Shaping a minibinder for a DUF559 domain-containing protein

The target, a DUF559 domain-containing protein from Alphaproteobacteria: MRGIRLIETRRARGLRRDATGAERILWQKLKGRSLSGFKFVRQEPIGPYIADFVCRDAKLIVEIDGATHSSDEEIAADNRRTEFLDKHGFRVIRFINEAVFESVDGVLQIILTKLQS

The starting design, a 70-residue minibinder: QLSEKDKEAEKAYEKAKKEAKAAKSDAEAVEVYERLIDYFNKNRFNSRRSRPIQYSFFKAYVKALRRLKQ

Predicted starting complex, target first:
Amino acid sequence: MRGIRLIETRRARGLRRDATGAERILWQKLKGRSLSGFKFVRQEPIGPYIADFVCRDAKLIVEIDGATHSSDEEIAADNRRTEFLDKHGFRVIRFINEAVFESVDGVLQIILTKLQS
Amino acid sequence: QLSEKDKEAEKAYEKAKKEAKAAKSDAEAVEVYERLIDYFNKNRFNSRRSRPIQYSFFKAYVKALRRLKQ
């Protein structure tokens, strides 16, 4: 009763529509080599940064962006992170949470296209 | 009201729409949207104002991919 009810209550209260909910949905489709046998790892350290999802064999990072107000400092920090990851051979693709909730199959199609290019 | 980043996102999307509309094949249209995705990844357009733009091009790109893959 405790764990299952609490998880379901959080989902019922709208967690499905935020970045955390989107991450859970996408992970269910990526885990266990479910996308064409590619191995994804969640919340993975890469240098000083944490990636939402990474396939190291393809050097592909997948991230889900929540809605934010971005200051110039936040934008500059994000650019430095992107430059670091690119310098180390990682490609980063980002999806807004709406894309995952509305069309996770479309998200997977794009990810697979990037994995195979 | 729009930041310079939001204006850049709008211009890039409008340009991609025109190029995709002029494309002679679904493969050409997909290439246009792939360039737009790469551009958006590098420039990190994530403001509340640019998110509807991002969702619109996501839908267009998926539609083009599906047409290409049949």
């Amino acid at each position: 009763m405790r764990g299952i009810r609490l998880i379901e209550t959080r989902r019922a209260r709208g967690l499905r529509r935020d970045a955390t909910g989107a991450e859970r949905i996408l992970w269910q489709k990526l885990k266990g080599r479910s996308l064409s046998g590619f191995k994804f790892v969640r919340q993975e350290p890469i240098g000083p940064y944490i990636a939402d999802f990474v396939c190291r064999d393809a050097k592909l990072i997948v991230e889900i962006d929540g809605a934010t107000h971005s200051s110039d400092e936040e934008i500059a920090a994000d650019n430095r992170r992107t430059e670091f990851l690119d310098k180390h051979g990682f490609r980063v693709i980002r999806f807004i949470n709406e894309a995952v909730f509305e069309s996770v199959d479309g998200v997977l199609q794009i990810i697979l296209t990037k994995l195979q290019s | 009201q729009l930041s310079e980043k939001d204006k850049e996102a709008e211009k890039a999307y409008e340009k991609a729409k025109k190029e995709a509309k002029a494309a002679k094949s679904d493969a050409e249209a997909v290439e246009v949207y792939e360039r737009l995705i790469d551009y958006f990844n590098k420039n990190r357009f994530n403001s509340r104002r640019s998110r509807p733009i991002q969702y619109s091009f996501f839908k267009a790109y998926v539609k083009a991919l599906r047409r290409l893959k049949q």

The site spans target strands carrying Asp65 and Val92 through Ile96, a loop beginning at Gly66, and neighboring helices. It offers acidic side chains such as Asp65, Asp78 and Glu98 beside a largely nonpolar surface around Phe95, Gly106 and Ile110. The binder meets it with its second and third helices and the loop between them. All structures and changes in binding described here are computed, and none has been measured. Each step makes a substitution in the best design so far and is compared with that design.

What happens with Arg51→Trp in the binder's third helix? It brings a large predicted loss. Arginine hydrogen-bonds to the target's Asn97 and the backbone of Asp65 and Gly66, packs against Ile96 and forms a salt bridge with Glu98. Tryptophan yields no reliable model of the complex. Its rigid, uncharged ring probably cannot serve that spread of polar partners.

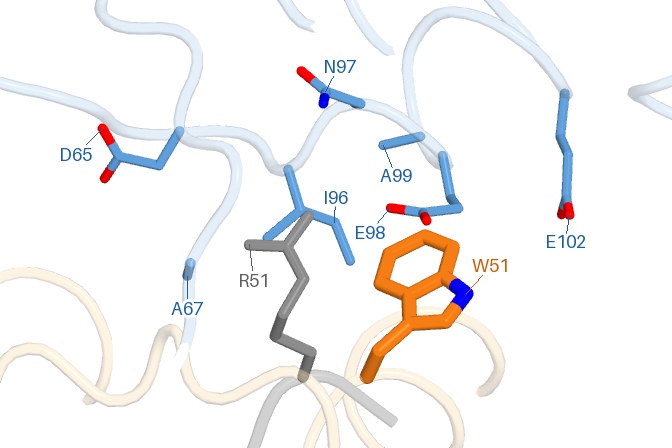
Arg51→Trp near target Asp65, Asn97 and Glu98, with the old side chain gray, the new one orange and target residues blue. Here and below, any dashes link polar atoms that lie close in one sampled model; the text follows the consensus of the predictions, so the two can differ.

How does Gln54→Arg, a turn along the same helix, fare? It ranks better and is carried forward. Glutamine rests against the target's Ile96; arginine keeps that contact and adds a salt bridge to the target's Asp65. A long carbon stem with a positive tip seems well suited to a spot where a nonpolar residue adjoins an acid.

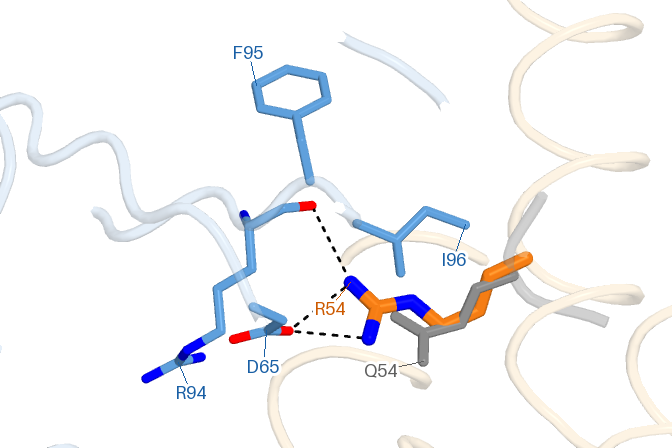
Gln54→Arg beside target Asp65 and Ile96.

What about Leu65→Glu, near the end of that helix? The design ranks far worse. The binder's leucine lies against the target's Ile110, and with glutamate there is no trustworthy docked structure. The likely cost is trading a nonpolar contact for a charged group that prefers water.

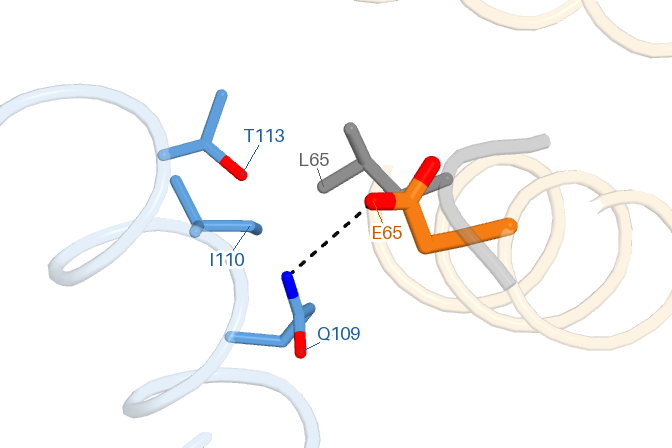
Leu65→Glu near target Gln109, Ile110 and Thr113.

What does Phe58→Trp do in the middle of the third helix? The predicted loss is large. Phenylalanine nestles among the target's Phe95, Ala99, Ser103, Gly106, Val107 and Ile110. Tryptophan is also aromatic, but leaves the binder without a convincing placement, perhaps because its double ring is the wrong shape for this pocket.

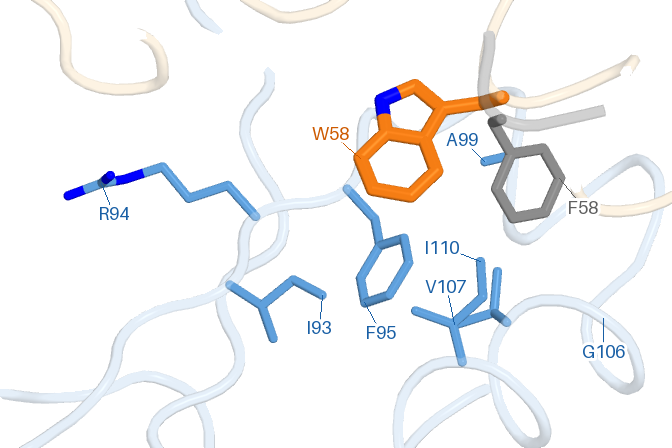
Phe58→Trp among target Phe95, Ala99, Gly106, Val107 and Ile110.

And Phe58→Tyr? This also ranks far worse, with no dependable model. Tyrosine adds only a hydroxyl to the ring, which suggests that the pocket beside the target's Phe95 and Val107 lacks either room for that group or a hydrogen-bonding partner for it.

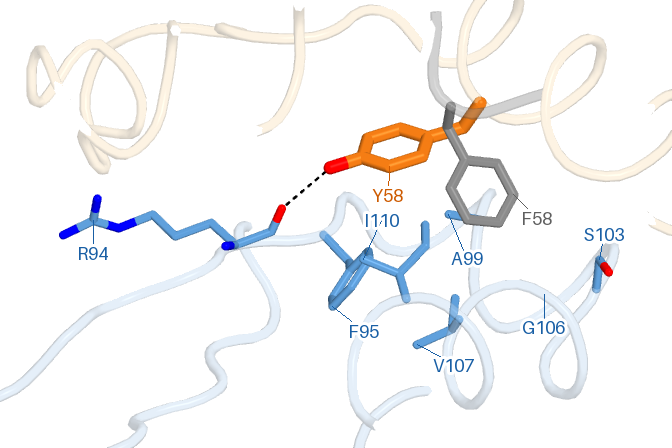
Phe58→Tyr among target Phe95, Ser103, Val107 and Ile110.

What comes of Arg44→His in the binder's loop? The ranking is about the same, and arginine stays. Arginine forms salt bridges with the target's Asp65 and Asp78, but also presses against the like-charged Arg94. Histidine gives up the bridges, hydrogen-bonds to Asp78 and Arg94, and still packs against both. Lost attraction may be balanced by the new bonds and relief from repulsion.

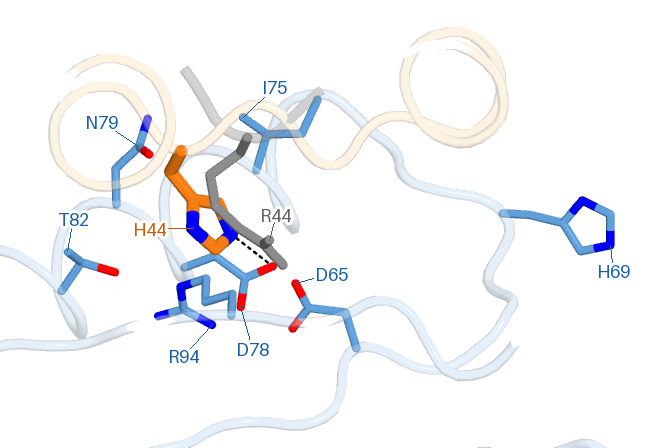
Arg44→His near target Asp65, Asp78 and Arg94.

How does Asn46→Trp, in the same loop, turn out? It is a predicted loss. Asparagine sits against the target's Asp65 and hydrogen-bonds to the backbone of Ala67. Tryptophan loses that bond and only grazes Asp65 and His69, so its extra bulk appears to buy little contact.

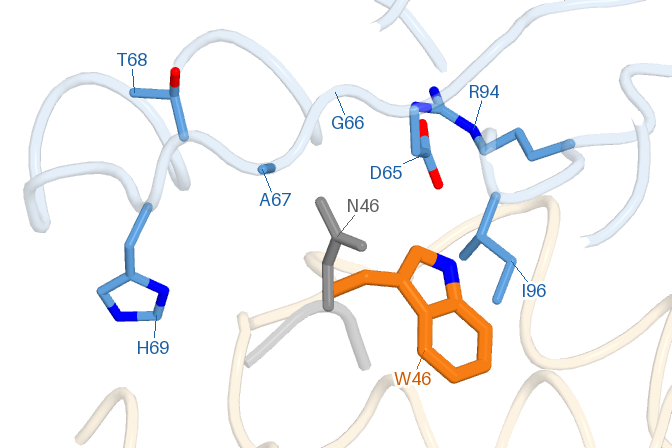
Asn46→Trp beside target Asp65, Ala67 and His69.

Where does Arg44→Gln leave the design? It ranks worse. Glutamine abandons the target's Asp65, Asp78 and Arg94 to touch and hydrogen-bond with Asn79, while the binder's Leu65 picks up contact with the target's Gln109. Since histidine holds its own here, staying engaged with Asp78 and Arg94 probably matters more than positive charge itself.

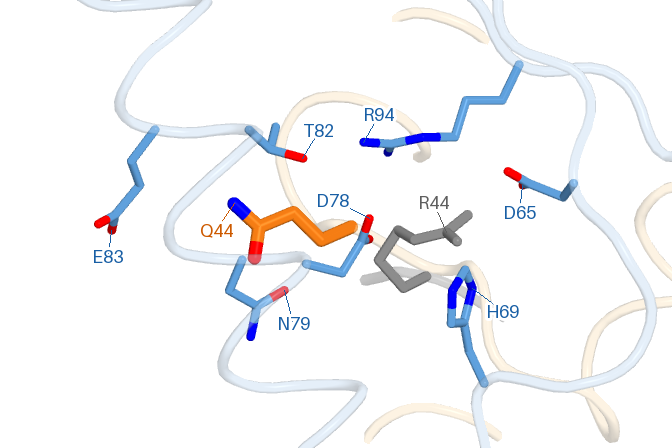
Arg44→Gln near target Asp78, Asn79 and Arg94.

What is the effect of Phe58→Leu? Another large predicted loss follows, and the binder finds no credible position. Leucine is nonpolar, but smaller than phenylalanine and not flat. Hydrophobic character alone seems insufficient for the pocket between the target's Phe95 and Ile110.

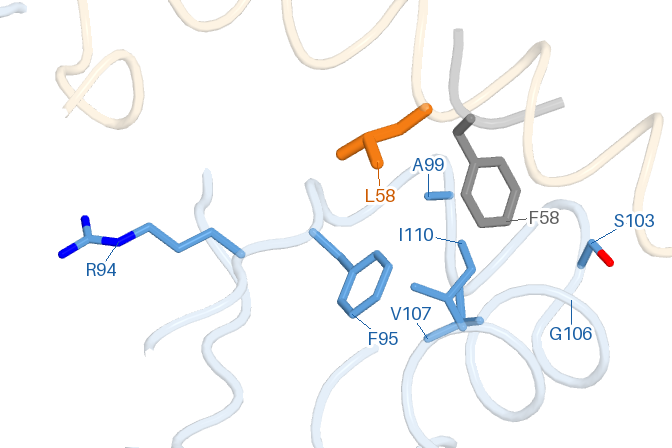
Phe58→Leu among target Phe95, Ala99, Val107 and Ile110.

What happens with Glu34→Asn in the second helix? The result is essentially a tie, and glutamate is retained. Glutamate only brushes the target's Thr113. With asparagine, this position makes a backbone hydrogen bond with the target's Lys114, and the binder's Leu65 meets the target's Gln109. These contacts at the margin apparently add little.

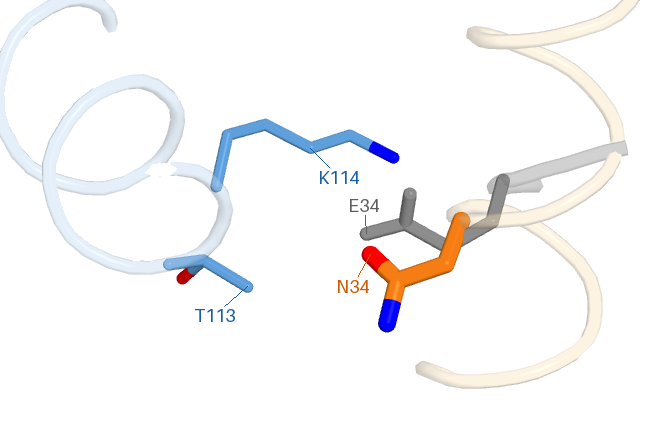
Glu34→Asn beside target Thr113 and Lys114.

How does Leu65→Met compare? It ranks far worse, with no reliable complex. Methionine is nonpolar and close to leucine in size, so charge cannot be the whole story at this position. Leucine's branched shape may fit the target's Ile110 in a way that neither methionine nor glutamate does, though that contact hardly explains so severe a drop.

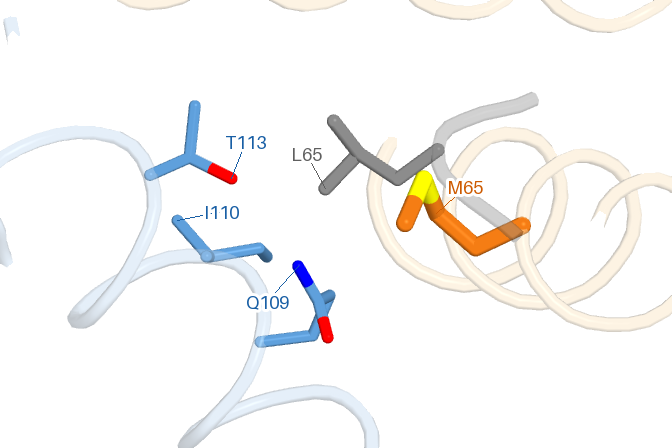
Leu65→Met near target Gln109, Ile110 and Thr113.

What does Phe58→Val bring? The predicted loss is again large, and the docking is uncertain. Valine probably cannot span the target's pocket from Phe95 to Gly106 as the ring does, and its branching next to the backbone is generally less comfortable in a helix.

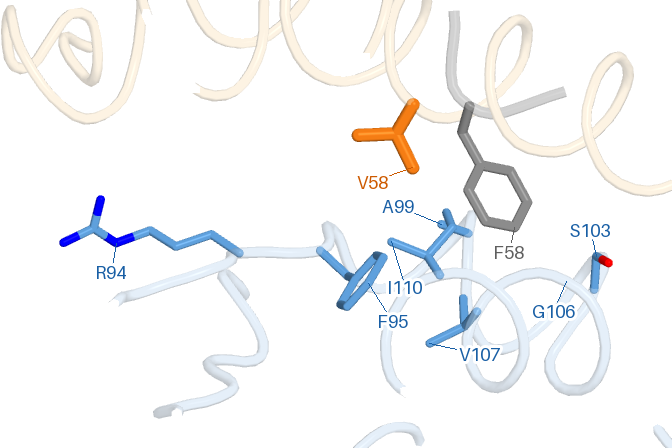
Phe58→Val among target Phe95, Gly106, Val107 and Ile110.

And Phe58→Gly? It too ranks far worse and gives no dependable placement. Glycine offers the target's pocket no side chain and tends to loosen helices. With both larger and smaller replacements faring so poorly, the pocket appears closely matched to phenylalanine.

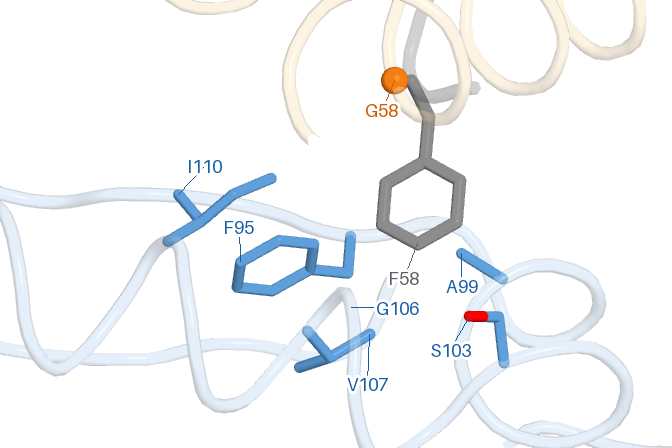
Phe58→Gly, laid onto the earlier design's pose, near target Phe95, Val107 and Ile110.

What follows from Ser47→Trp in the loop? A large loss is predicted. Serine makes only glancing contact with the target's Thr68, yet tryptophan leaves no convincing complex. So faint a contact does not explain the result; the big ring may crowd the interface or reshape the binder's loop.

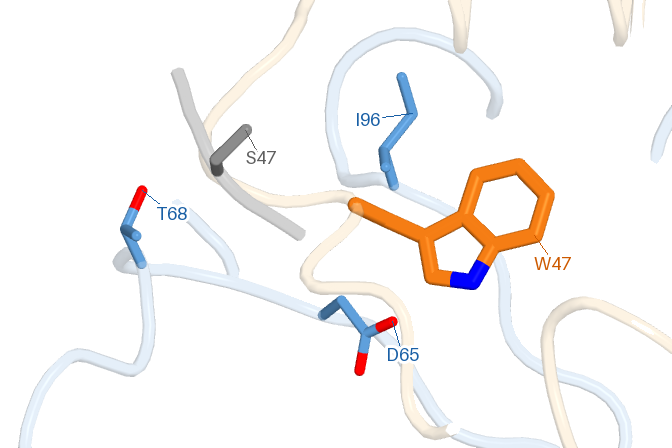
Ser47→Trp, laid onto the earlier design's pose, near target Asp65, Thr68 and Ile96.

How does Tyr55→Leu fare in the third helix? It gives a predicted gain and joins Arg54 in the best design so far. Tyrosine lies across the target's Ile96, Glu98, Ala99 and Glu102, whereas leucine keeps just Glu98. The binder's Lys59 now packs against the target's Glu102 and forms a salt bridge with it. The binder's Leu65 also reaches the target's Gln109, while Val62 loses touch with the target's Ile110. The smaller side chain may help by clearing the lysine's path to the acid.

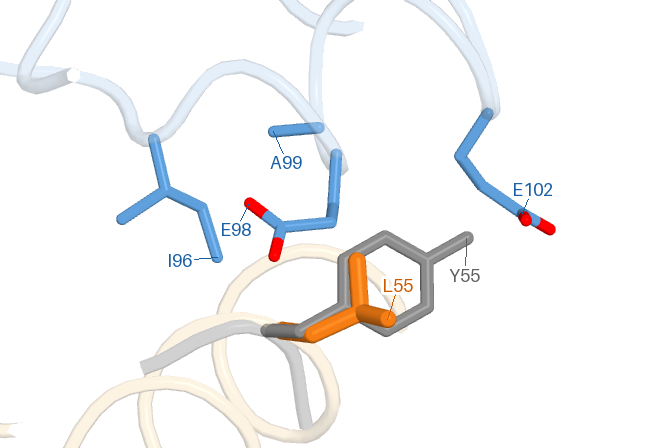
Tyr55→Leu beside target Ile96, Glu98, Ala99 and Glu102.

What about Lys5→Arg, in the first helix? The design ranks better, and the substitution is kept. Lysine has no consistent contact with the target, while arginine settles against its Ile75. Elsewhere, the binder's Asn41 swaps a backbone hydrogen bond with the target's Arg94 for a side-chain one, and both it and the binder's Ile37 lose contact with the target's Ile93. Arginine's longer reach and flat tip may supply useful packing, but these mixed shifts leave the cause uncertain.

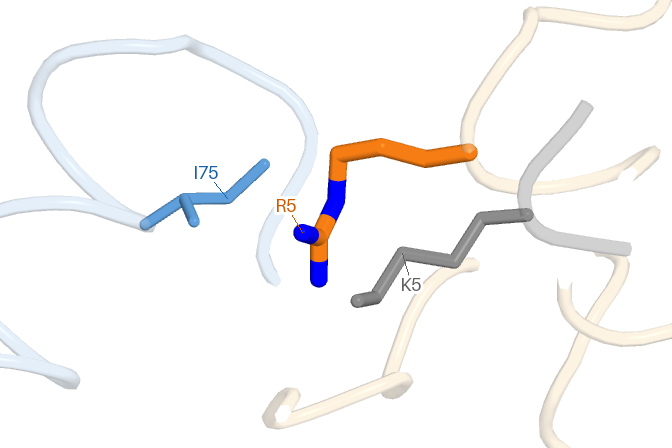
Lys5→Arg beside target Ile75.

What does Tyr61→Glu do in the third helix? It ranks far worse, and no trustworthy arrangement emerges. Tyrosine's ring rests on the target's Ile110. Glutamate presumably covers that nonpolar side chain poorly, and placing a charge against it would carry a further cost.

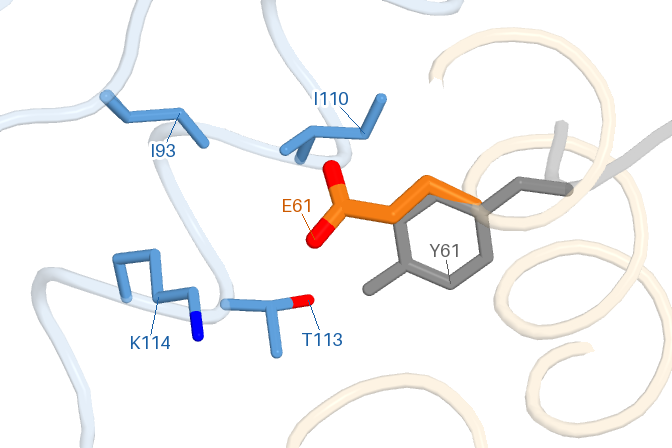
Tyr61→Glu near target Ile93, Ile110 and Lys114.

How does Asn46→Arg turn out? The outcome is a predicted loss. Asparagine's bond to the backbone of the target's Ala67 disappears, as does a main-chain bond with His69. Arginine still touches the target's Asp65 and gains a backbone hydrogen bond with Thr68 and a salt bridge with Asp78, but lies against the positive Arg94. Meanwhile the binder's Arg44 loses its bridge to Asp65 and its packing on Arg94, and the binder's Arg5 leaves the target's Ile75. As with tryptophan, a larger residue seems to spoil asparagine's fit to the target's loop.

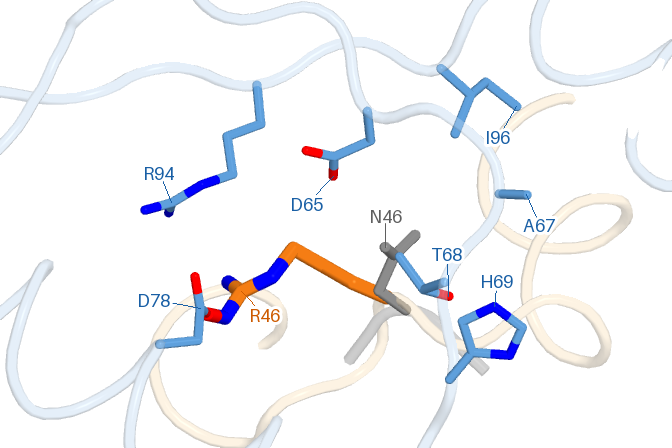
Asn46→Arg near target Asp65, Ala67, Asp78 and Arg94.

What comes of Asn41→Ala in the second helix? It is a predicted gain and is carried forward. Asparagine hydrogen-bonds to the target's Arg94 and the backbone of Val92. Alanine packs against Val92, Ile93 and Arg94, with a backbone hydrogen bond to Arg94. The binder's Ile37 gains contact with the target's Phe95, and the bridge from the binder's Lys59 to the target's Glu102 appears again. A small, helix-friendly residue plausibly fits this strand more snugly, outweighing the lost side-chain bonds.

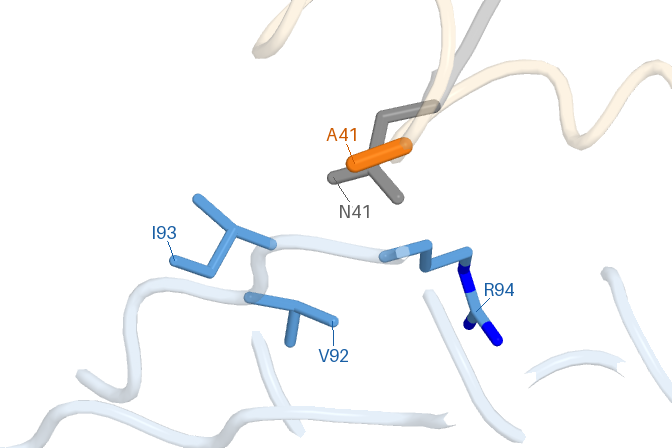
Asn41→Ala against target Val92, Ile93 and Arg94.

The best design overall combines Lys5→Arg, Asn41→Ala, Gln54→Arg and Tyr55→Leu. It ranks far better than the start, and its interface is modelled with confidence.

Its sequence: QLSERDKEAEKAYEKAKKEAKAAKSDAEAVEVYERLIDYFAKNRFNSRRSRPIRLSFFKAYVKALRRLKQ

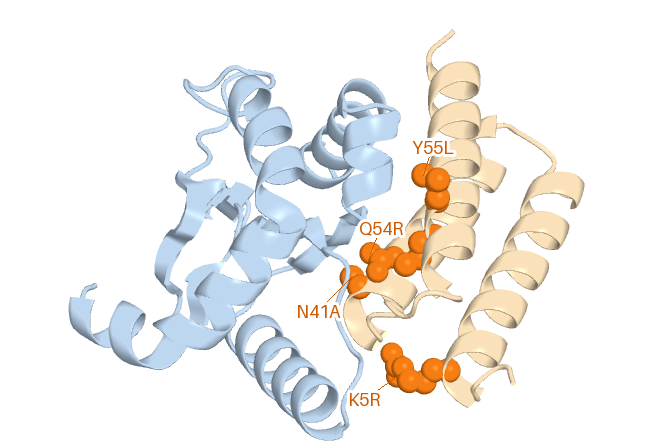
The whole final complex, with the target pale blue, the binder pale orange and the side chains that differ from the start as orange spheres.

What does this target want from a binder? The predictions favor a closely fitted nonpolar core: Phe58 in the pocket lined by the target's Phe95, Ala99, Gly106 and Val107, with the binder's Tyr61 and Leu65 covering the target's Ile110. Even mild replacements at 58 and 65 bring large predicted losses.

Around that core, they favor positive side chains that reach target acids: Arg51 to Glu98 and nearby backbone, Arg54 to Asp65, and Lys59 to Glu102. The binder's Asp38 pairs with the target's Lys114 from start to finish, though it is untested. Position 44 appears to need contact with the target's Asp78 and Arg94, which arginine or histidine supplies. Smaller residues rank better in two places, alanine at 41 against the target's strand and leucine at 55 in place of tyrosine. Arginine is favored at 5, although its contact with the target's Ile75 is not a firm part of the final interface.

The predictions argue against bulky residues at binder loop positions 46 and 47, tryptophan at 51, glutamate against the target's Ile110, and any new salt bridge that comes at the expense of neighboring contacts.